# Substitutions in a nanobody against a saposin B-type protein

The target was a saposin B-type domain-containing protein from Strongyloidea.

Target sequence: MQTLLTTISSILLALSSAQKDGMMCSFCMTIVANTQDAYGPAIENTTDLELLRYFQKECPRYAVKSTMLAGECEYLVSEHPLVFFRDLRTGKSPLDTCMDCGSC

Starting nanobody, numbered sequentially along the chain: DVQLVESGGGLVQPGGSLRLSCAASGFTFSSYSMGWFRQAPGKEREFIGGISKNGLFTYYAVSVKGRFTISRDNSKNTLYLQMNSLRPEDTAVYYCAAARRPAEFGESDYDYWGQGTLVTVSS

In silico complex, binder last:
Amino acid sequence: MQTLLTTISSILLALSSAQKDGMMCSFCMTIVANTQDAYGPAIENTTDLELLRYFQKECPRYAVKSTMLAGECEYLVSEHPLVFFRDLRTGKSPLDTCMDCGSC
Amino acid sequence: DVQLVESGGGLVQPGGSLRLSCAASGFTFSSYSMGWFRQAPGKEREFIGGISKNGLFTYYAVSVKGRFTISRDNSKNTLYLQMNSLRPEDTAVYYCAAARRPAEFGESDYDYWGQGTLVTVSS
């Protein structure tokens, strides 16, 4: 009885954590997909500065819909810029990009 | 102890400019997002803009976008508000505020607050 309740509690905590990660993962994939749509193949030739300036304008625009989406956008650019920009330029899928950045 | 101290308020003519400063102490300034709020007499306090902890991202209320510019200098622990093309409706007490991660730019998202500085825009 006690062992089963302890196991159920651990499973519930793990599900809550995965649900939180899933939300940030979904936001990250949305940001990547939108960026791929905005640039198309031209993203391959962007510089880090060009991408930074794009996101300086774009991340605040997300806040109109969701401040958490805007927060994920800021996070990717602020905490994982090298990985994030590299994966955008090399055309990695939204999922793979967001796994490399730690959001998925 | 945490302090946020606004300065630079005063009387200015319509169309004029004013620069507000917010000096921070008692916490790690570069780890906090910063916001500016204002409260006109008889009105609720409103969010007018914010800036991310590294200064890369700024946010503005529609009423001030294009006229106000937020900046920060993390080496001086100071937040700034440049106000241009001022109008009588900009008359208010201006507050700076600090939050680790503001979710909705509401007052409850901010942990620390300044005392405010009065800006009066009048002929």

All structures and outcomes here came from computed predictions of the interface, not from measurements.

## N54S

The CDR2 substitution N54S decreased predicted affinity. The binder's asparagine had formed a hydrogen bond with target S78, whereas the serine mutant could not be placed reliably. Serine can also form hydrogen bonds, but it may have been too short to reach this partner.

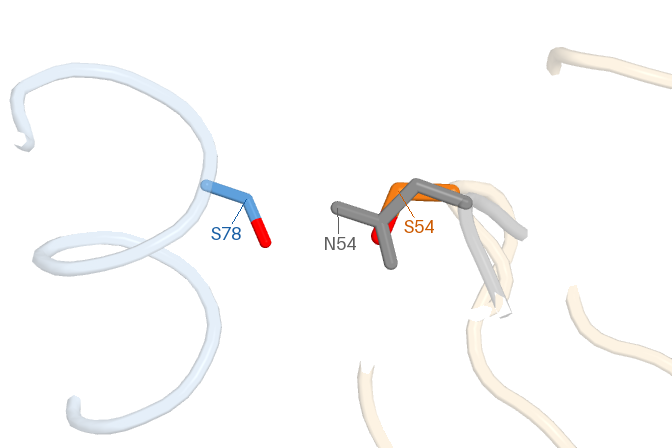
N54S beside target S78, with the old side chain in gray, the new one in orange and the target in blue. Here and below, any dashes link polar atoms that lie close in one sampled model; the text counts only contacts that most of the models share.

## Y59W

Y59W, also in CDR2, was predicted to weaken binding greatly. The tyrosine had rested against target P60, A63 and E74 and hydrogen-bonded to E74. With tryptophan, no dependable binding mode emerged, perhaps because its larger ring system fitted poorly and lacked the hydroxyl.

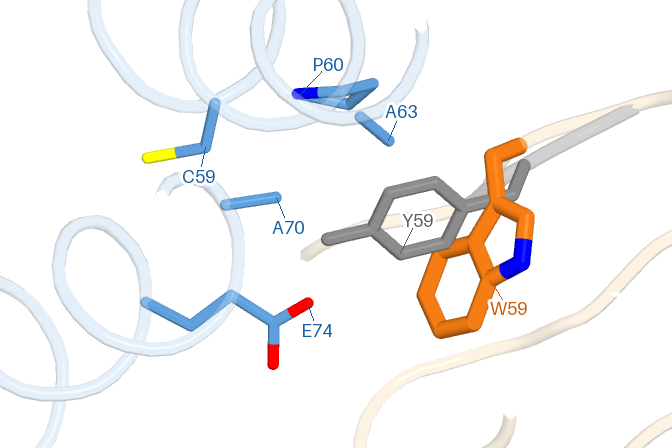
Y59W laid onto the earlier pose, with target C59, P60, A63, A70 and E74.

## A103V

With A103V in CDR3, predicted affinity increased, and this mutant became the best design so far. Valine, like alanine, only grazed target T67, but its neighbors gained contacts: binder P102 settled against target G71, and binder E104 hydrogen-bonded to T67. The branched side chain may have favored a loop shape that brought them closer.

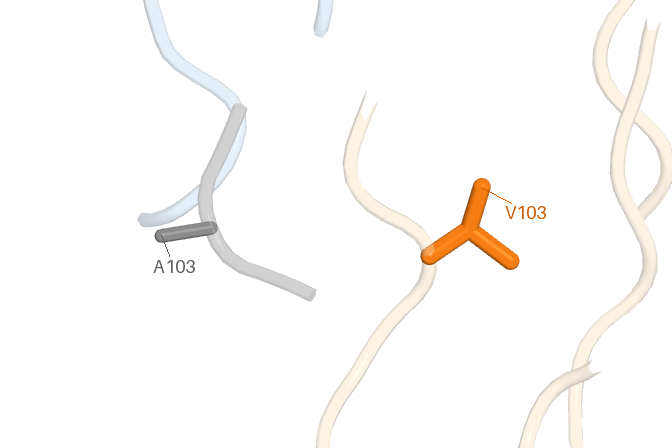
A103V with the old binder laid onto the new pose and no target residue near enough to draw.

## Y59G

The Y59G mutant badly underperformed the best design so far in silico. Glycine removed both the ring that lay against target P60, A63 and E74 and the hydrogen bond to E74, and the binder's placement became uncertain. Added backbone flexibility may have compounded the loss.

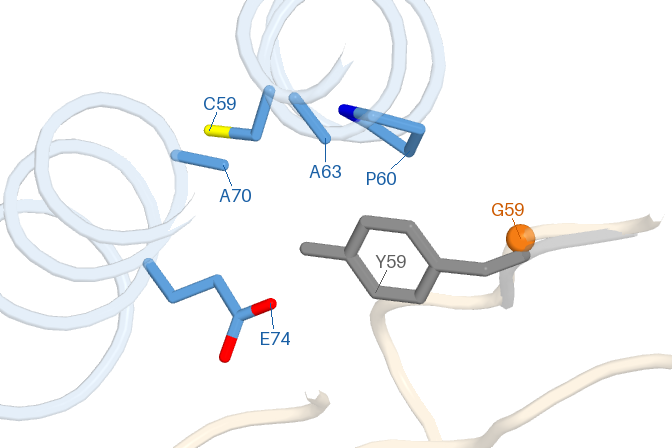
Y59G overlaid on the earlier pose, near target P60, A63 and E74.

## V103A+G106S

Together, V103A+G106S were expected to reduce affinity. The restored alanine brushed target T67 and E74, while binder position 106, also in CDR3, made no lasting contact as glycine or serine. Losing the valine was a plausible cause, given its earlier benefit, but G106S was not tested alone.

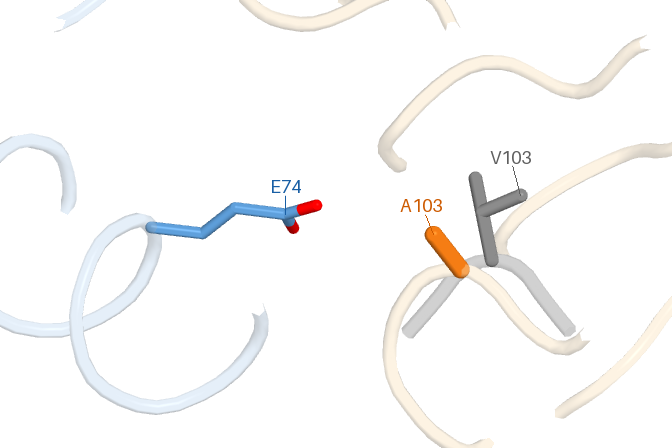
The V103A substitution beside target E74.

## S52R

S52R made the nanobody far less likely to bind, by the model. This small CDR2 serine had only marginal contact with target E74. Although arginine could in principle pair with that glutamate, the mutant found no convincing orientation, suggesting too little room for a longer side chain.

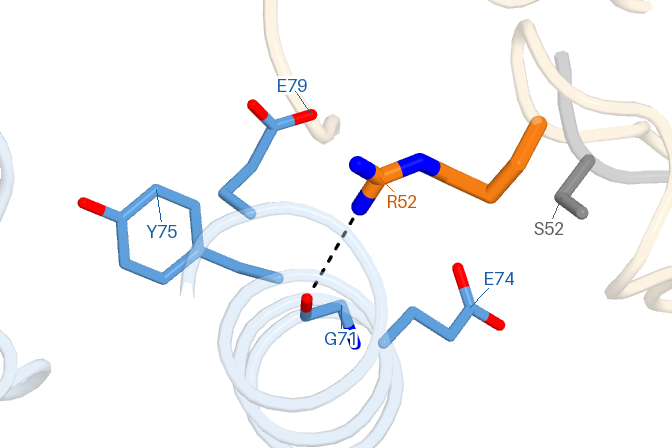
S52R with target G71, E74, Y75 and E79.

## S52N+F105W

Predicted affinity fell sharply with S52N+F105W. Binder S52 had skimmed target E74, and F105 in CDR3 had leaned on target A63 and T67. Both substitutions added bulk, so crowding might explain why the mutant could not be positioned with confidence, but their effects could not be separated.

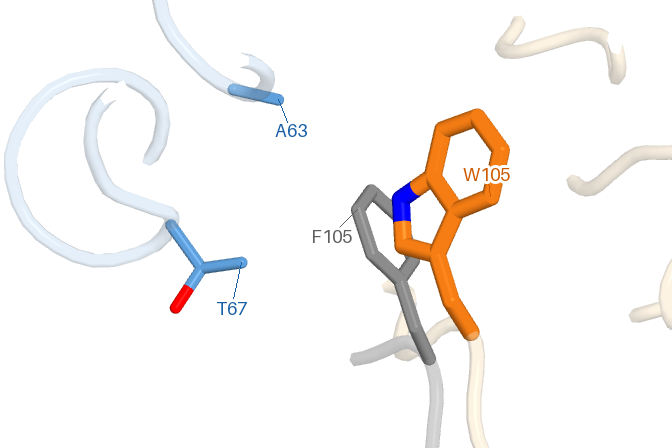
The F105W substitution beside target A63 and T67.

## T58M+Y59M

The CDR2 pair T58M+Y59M was expected to reduce affinity severely. Binder T58 had scarcely reached target P60, whereas Y59 had supplied both packing and a hydrogen bond to target E74. The modelled complex became unreliable. Flexible methionine lacks tyrosine's ring and hydroxyl, a likely cost, although T58M may also have contributed.

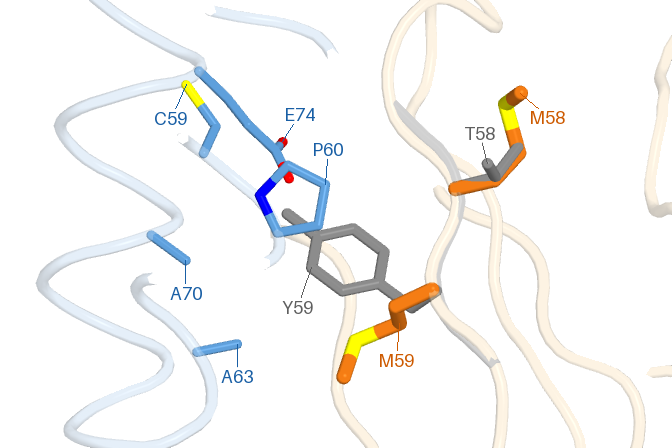
T58M+Y59M placed on the earlier pose, near target P60, A63 and E74.

## F57H

F57H caused a large decrease in predicted affinity. This CDR2 phenylalanine had nestled among Q56, C59, E74 and V77 on the target's helices. Histidine kept a flat ring but gave no trustworthy placement, probably because it was smaller and more polar than this patch favored.

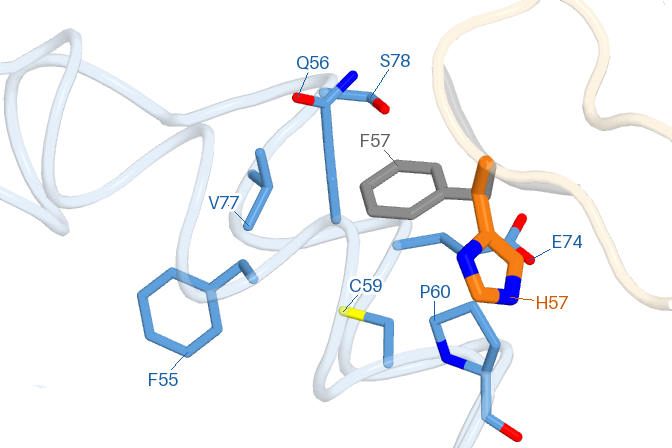
F57H superimposed on the earlier pose, among target F55, Q56, C59, E74 and V77.

## Y59L

By the model, the Y59L mutant was much less likely to bind. Tyrosine's contacts with target P60, A63 and E74 gave way to an ill-defined interface. Leucine is hydrophobic, but its side chain is neither flat nor able to hydrogen-bond, so nonpolar character alone appeared insufficient.

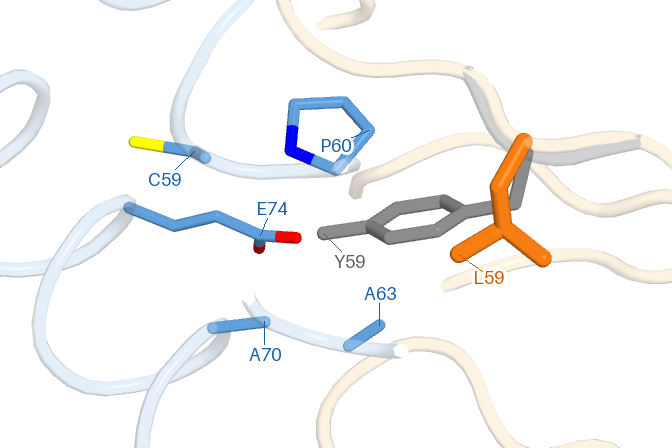
Y59L laid onto the earlier pose, beside target P60, A63 and E74.

## N54D+D109A

N54D+D109A was predicted to strengthen binding, and both substitutions joined A103V in the best design so far. Aspartate, close to asparagine in size and shape, preserved the hydrogen bond to target S78. Binder position 109 in CDR3 had no persistent target contact before or after. The contacts therefore did not explain the gain, and neither substitution could be credited alone.

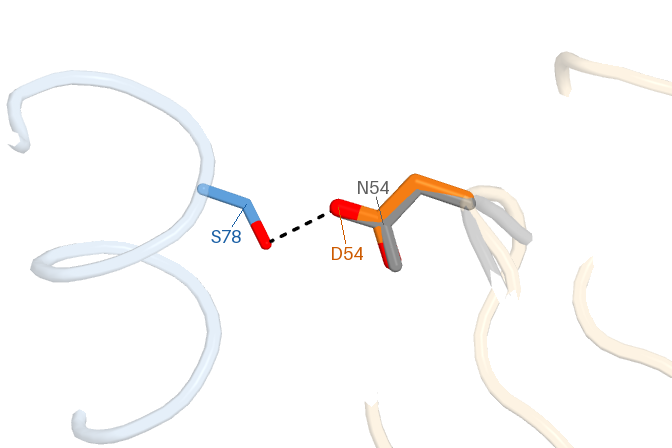
The N54D substitution beside target S78.

## F57Q

The F57Q mutant underperformed by a wide margin in silico. Phenylalanine had fitted against target F55, Q56, C59, E74 and V77, while glutamine left the binding mode unresolved. As with histidine, a more polar side chain seemed a poor replacement for the hydrophobic ring.

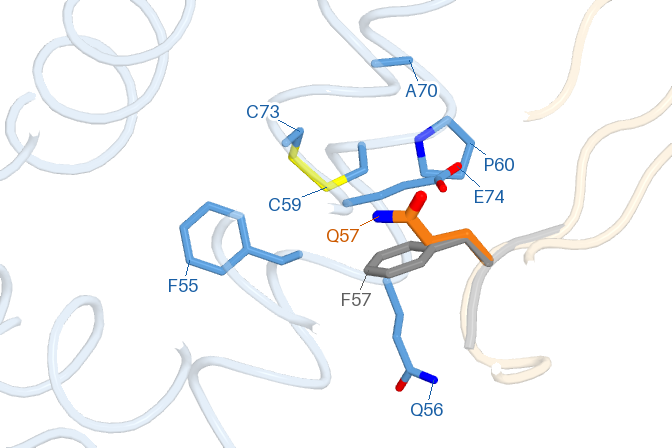
F57Q overlaid on the earlier pose, near target F55, Q56, C59 and E74.

## A99I

A99I in CDR3 was expected to enhance affinity and was carried forward into the best design so far. Neither alanine nor isoleucine consistently touched the target, so direct contacts offered no explanation. The larger hydrophobic side chain may have supported the loop from within the nanobody.

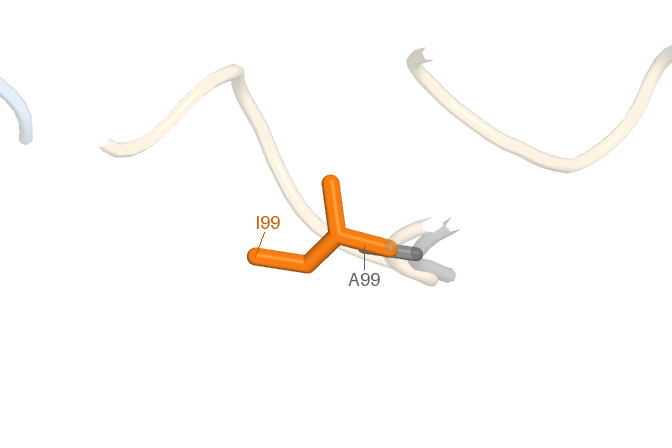
A99I, with no target residue close enough to be shown.

## E104N

Predicted affinity decreased with E104N. The CDR3 glutamate had hydrogen-bonded to target T67, whereas asparagine made no stable contact. Being shorter and uncharged, it was probably less able to reach and hold the threonine.

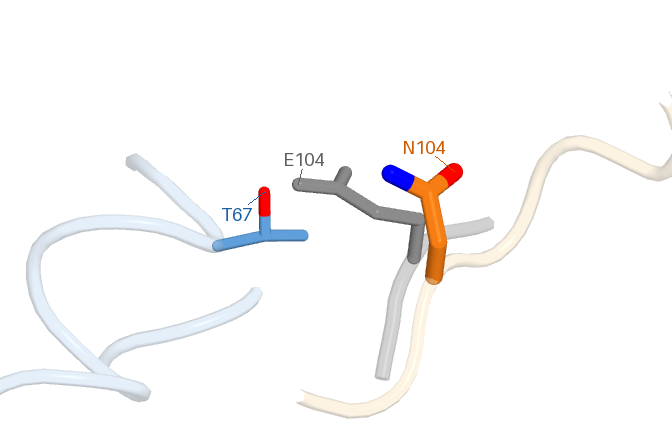
E104N beside target T67.

## L56Y

The CDR2 substitution L56Y was predicted to weaken binding substantially. Leucine had made a backbone hydrogen bond to target Q56. Tyrosine kept it, lay against target L52 and Q56, and added hydrogen bonds to Q56 and the backbone of L52. These richer contacts did not account for the decline, a reminder that extra interactions in a model need not improve a design.

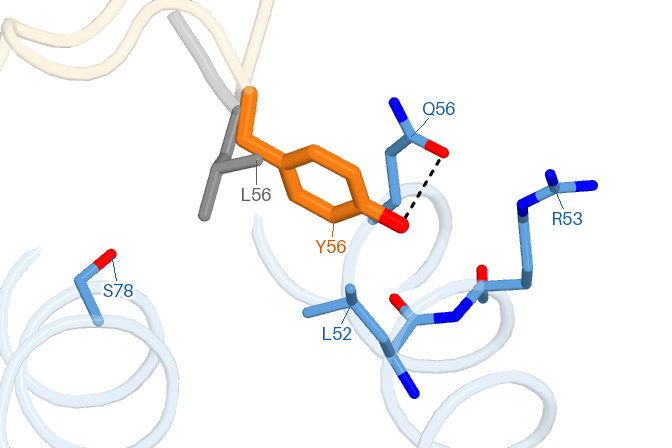
L56Y with target L52, R53, Q56 and S78.

## E104L

E104L lowered predicted affinity steeply. Leucine replaced the hydrogen bond to target T67 with simple packing. Elsewhere, binder L56 gained contact with target L52, but binder F105 lost its contact with target A63. Taken with E104N, this suggested that the glutamate's hydrogen bond helped to seat CDR3.

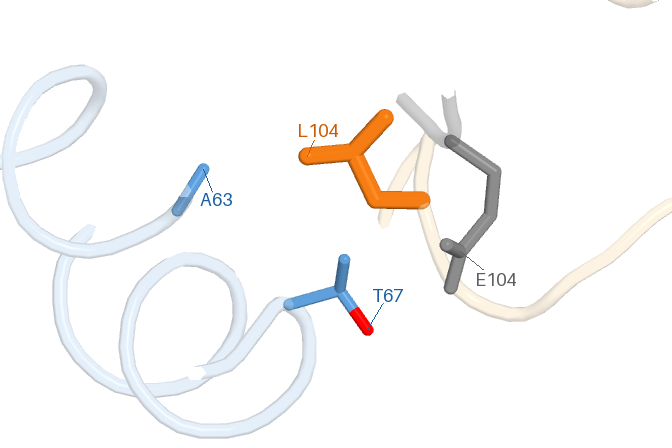
E104L near target A63 and T67.

## Y59A

Y59A was expected to reduce affinity greatly. Alanine's methyl group could hardly replace a ring spanning target P60, A63 and E74, nor could it hydrogen-bond to E74, and the binder's position became doubtful. The result again pointed to a need for tyrosine's shape and polar tip.

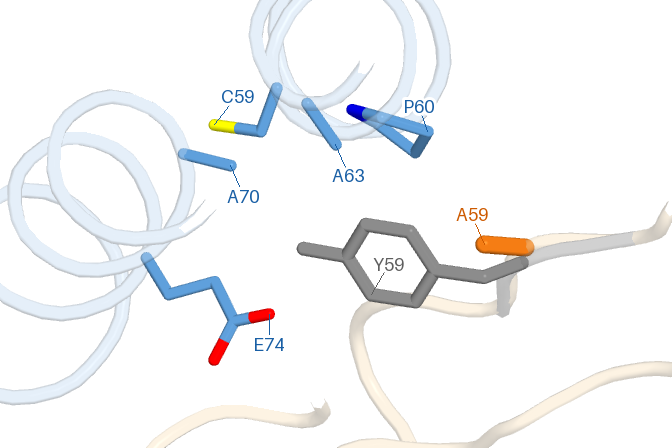
Y59A placed on the earlier pose, beside target P60, A63 and E74.

## D54S+F57V

In silico, D54S+F57V fell far short of the best design so far. Binder D54 had hydrogen-bonded to target S78, and F57 had covered target F55, Q56, C59, E74 and V77. With both side chains shortened, no credible complex was predicted. Earlier mutants had shown both positions to be sensitive, so either substitution could have contributed.

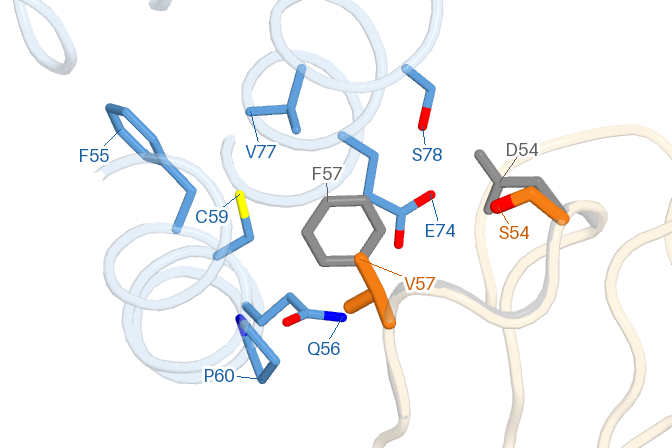
D54S+F57V laid onto the earlier pose, with target F55, Q56, C59, E74, V77 and S78.

## A103V+N54D+D109A+A99I

The best design overall carried A103V+N54D+D109A+A99I. It far outperformed the starting nanobody in silico, and its interface was predicted with moderate confidence.

Final sequence: DVQLVESGGGLVQPGGSLRLSCAASGFTFSSYSMGWFRQAPGKEREFIGGISKDGLFTYYAVSVKGRFTISRDNSKNTLYLQMNSLRPEDTAVYYCAAIRRPVEFGESAYDYWGQGTLVTVSS

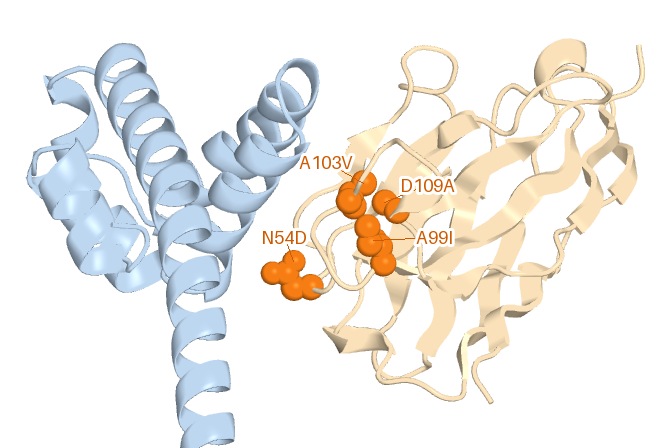
The whole final complex, with the target in pale blue, the binder in pale orange and the side chains that differ from the start as orange spheres.

## What the predictions favored

Against this helical surface, the predictions favored two aromatic anchors in CDR2. Binder position 57 suited a hydrophobic phenylalanine against target F55, Q56, C59, E74 and V77. Position 59 suited tyrosine, which covered target P60 and A63 while hydrogen-bonding to E74. In CDR3, binder F105 extended the packing to target A63 and T67, and binder P102 met target G71.

Polar contacts completed the modelled interface. Binder K53 formed a salt bridge with target E79, and binder L56 made a backbone hydrogen bond to target Q56. Aspartate or asparagine at binder position 54 reached target S78, and glutamate at 104 reached target T67. Branched hydrophobic residues at binder positions 99 and 103 raised predicted affinity despite little or no direct contact, possibly by shaping CDR3.

The predictions argued against replacing binder F57, Y59 or E104, shortening position 54 to serine, or placing larger side chains at 52 and 56. They favored keeping the aromatic anchors and hydrogen bonds intact while adjusting the residues around them.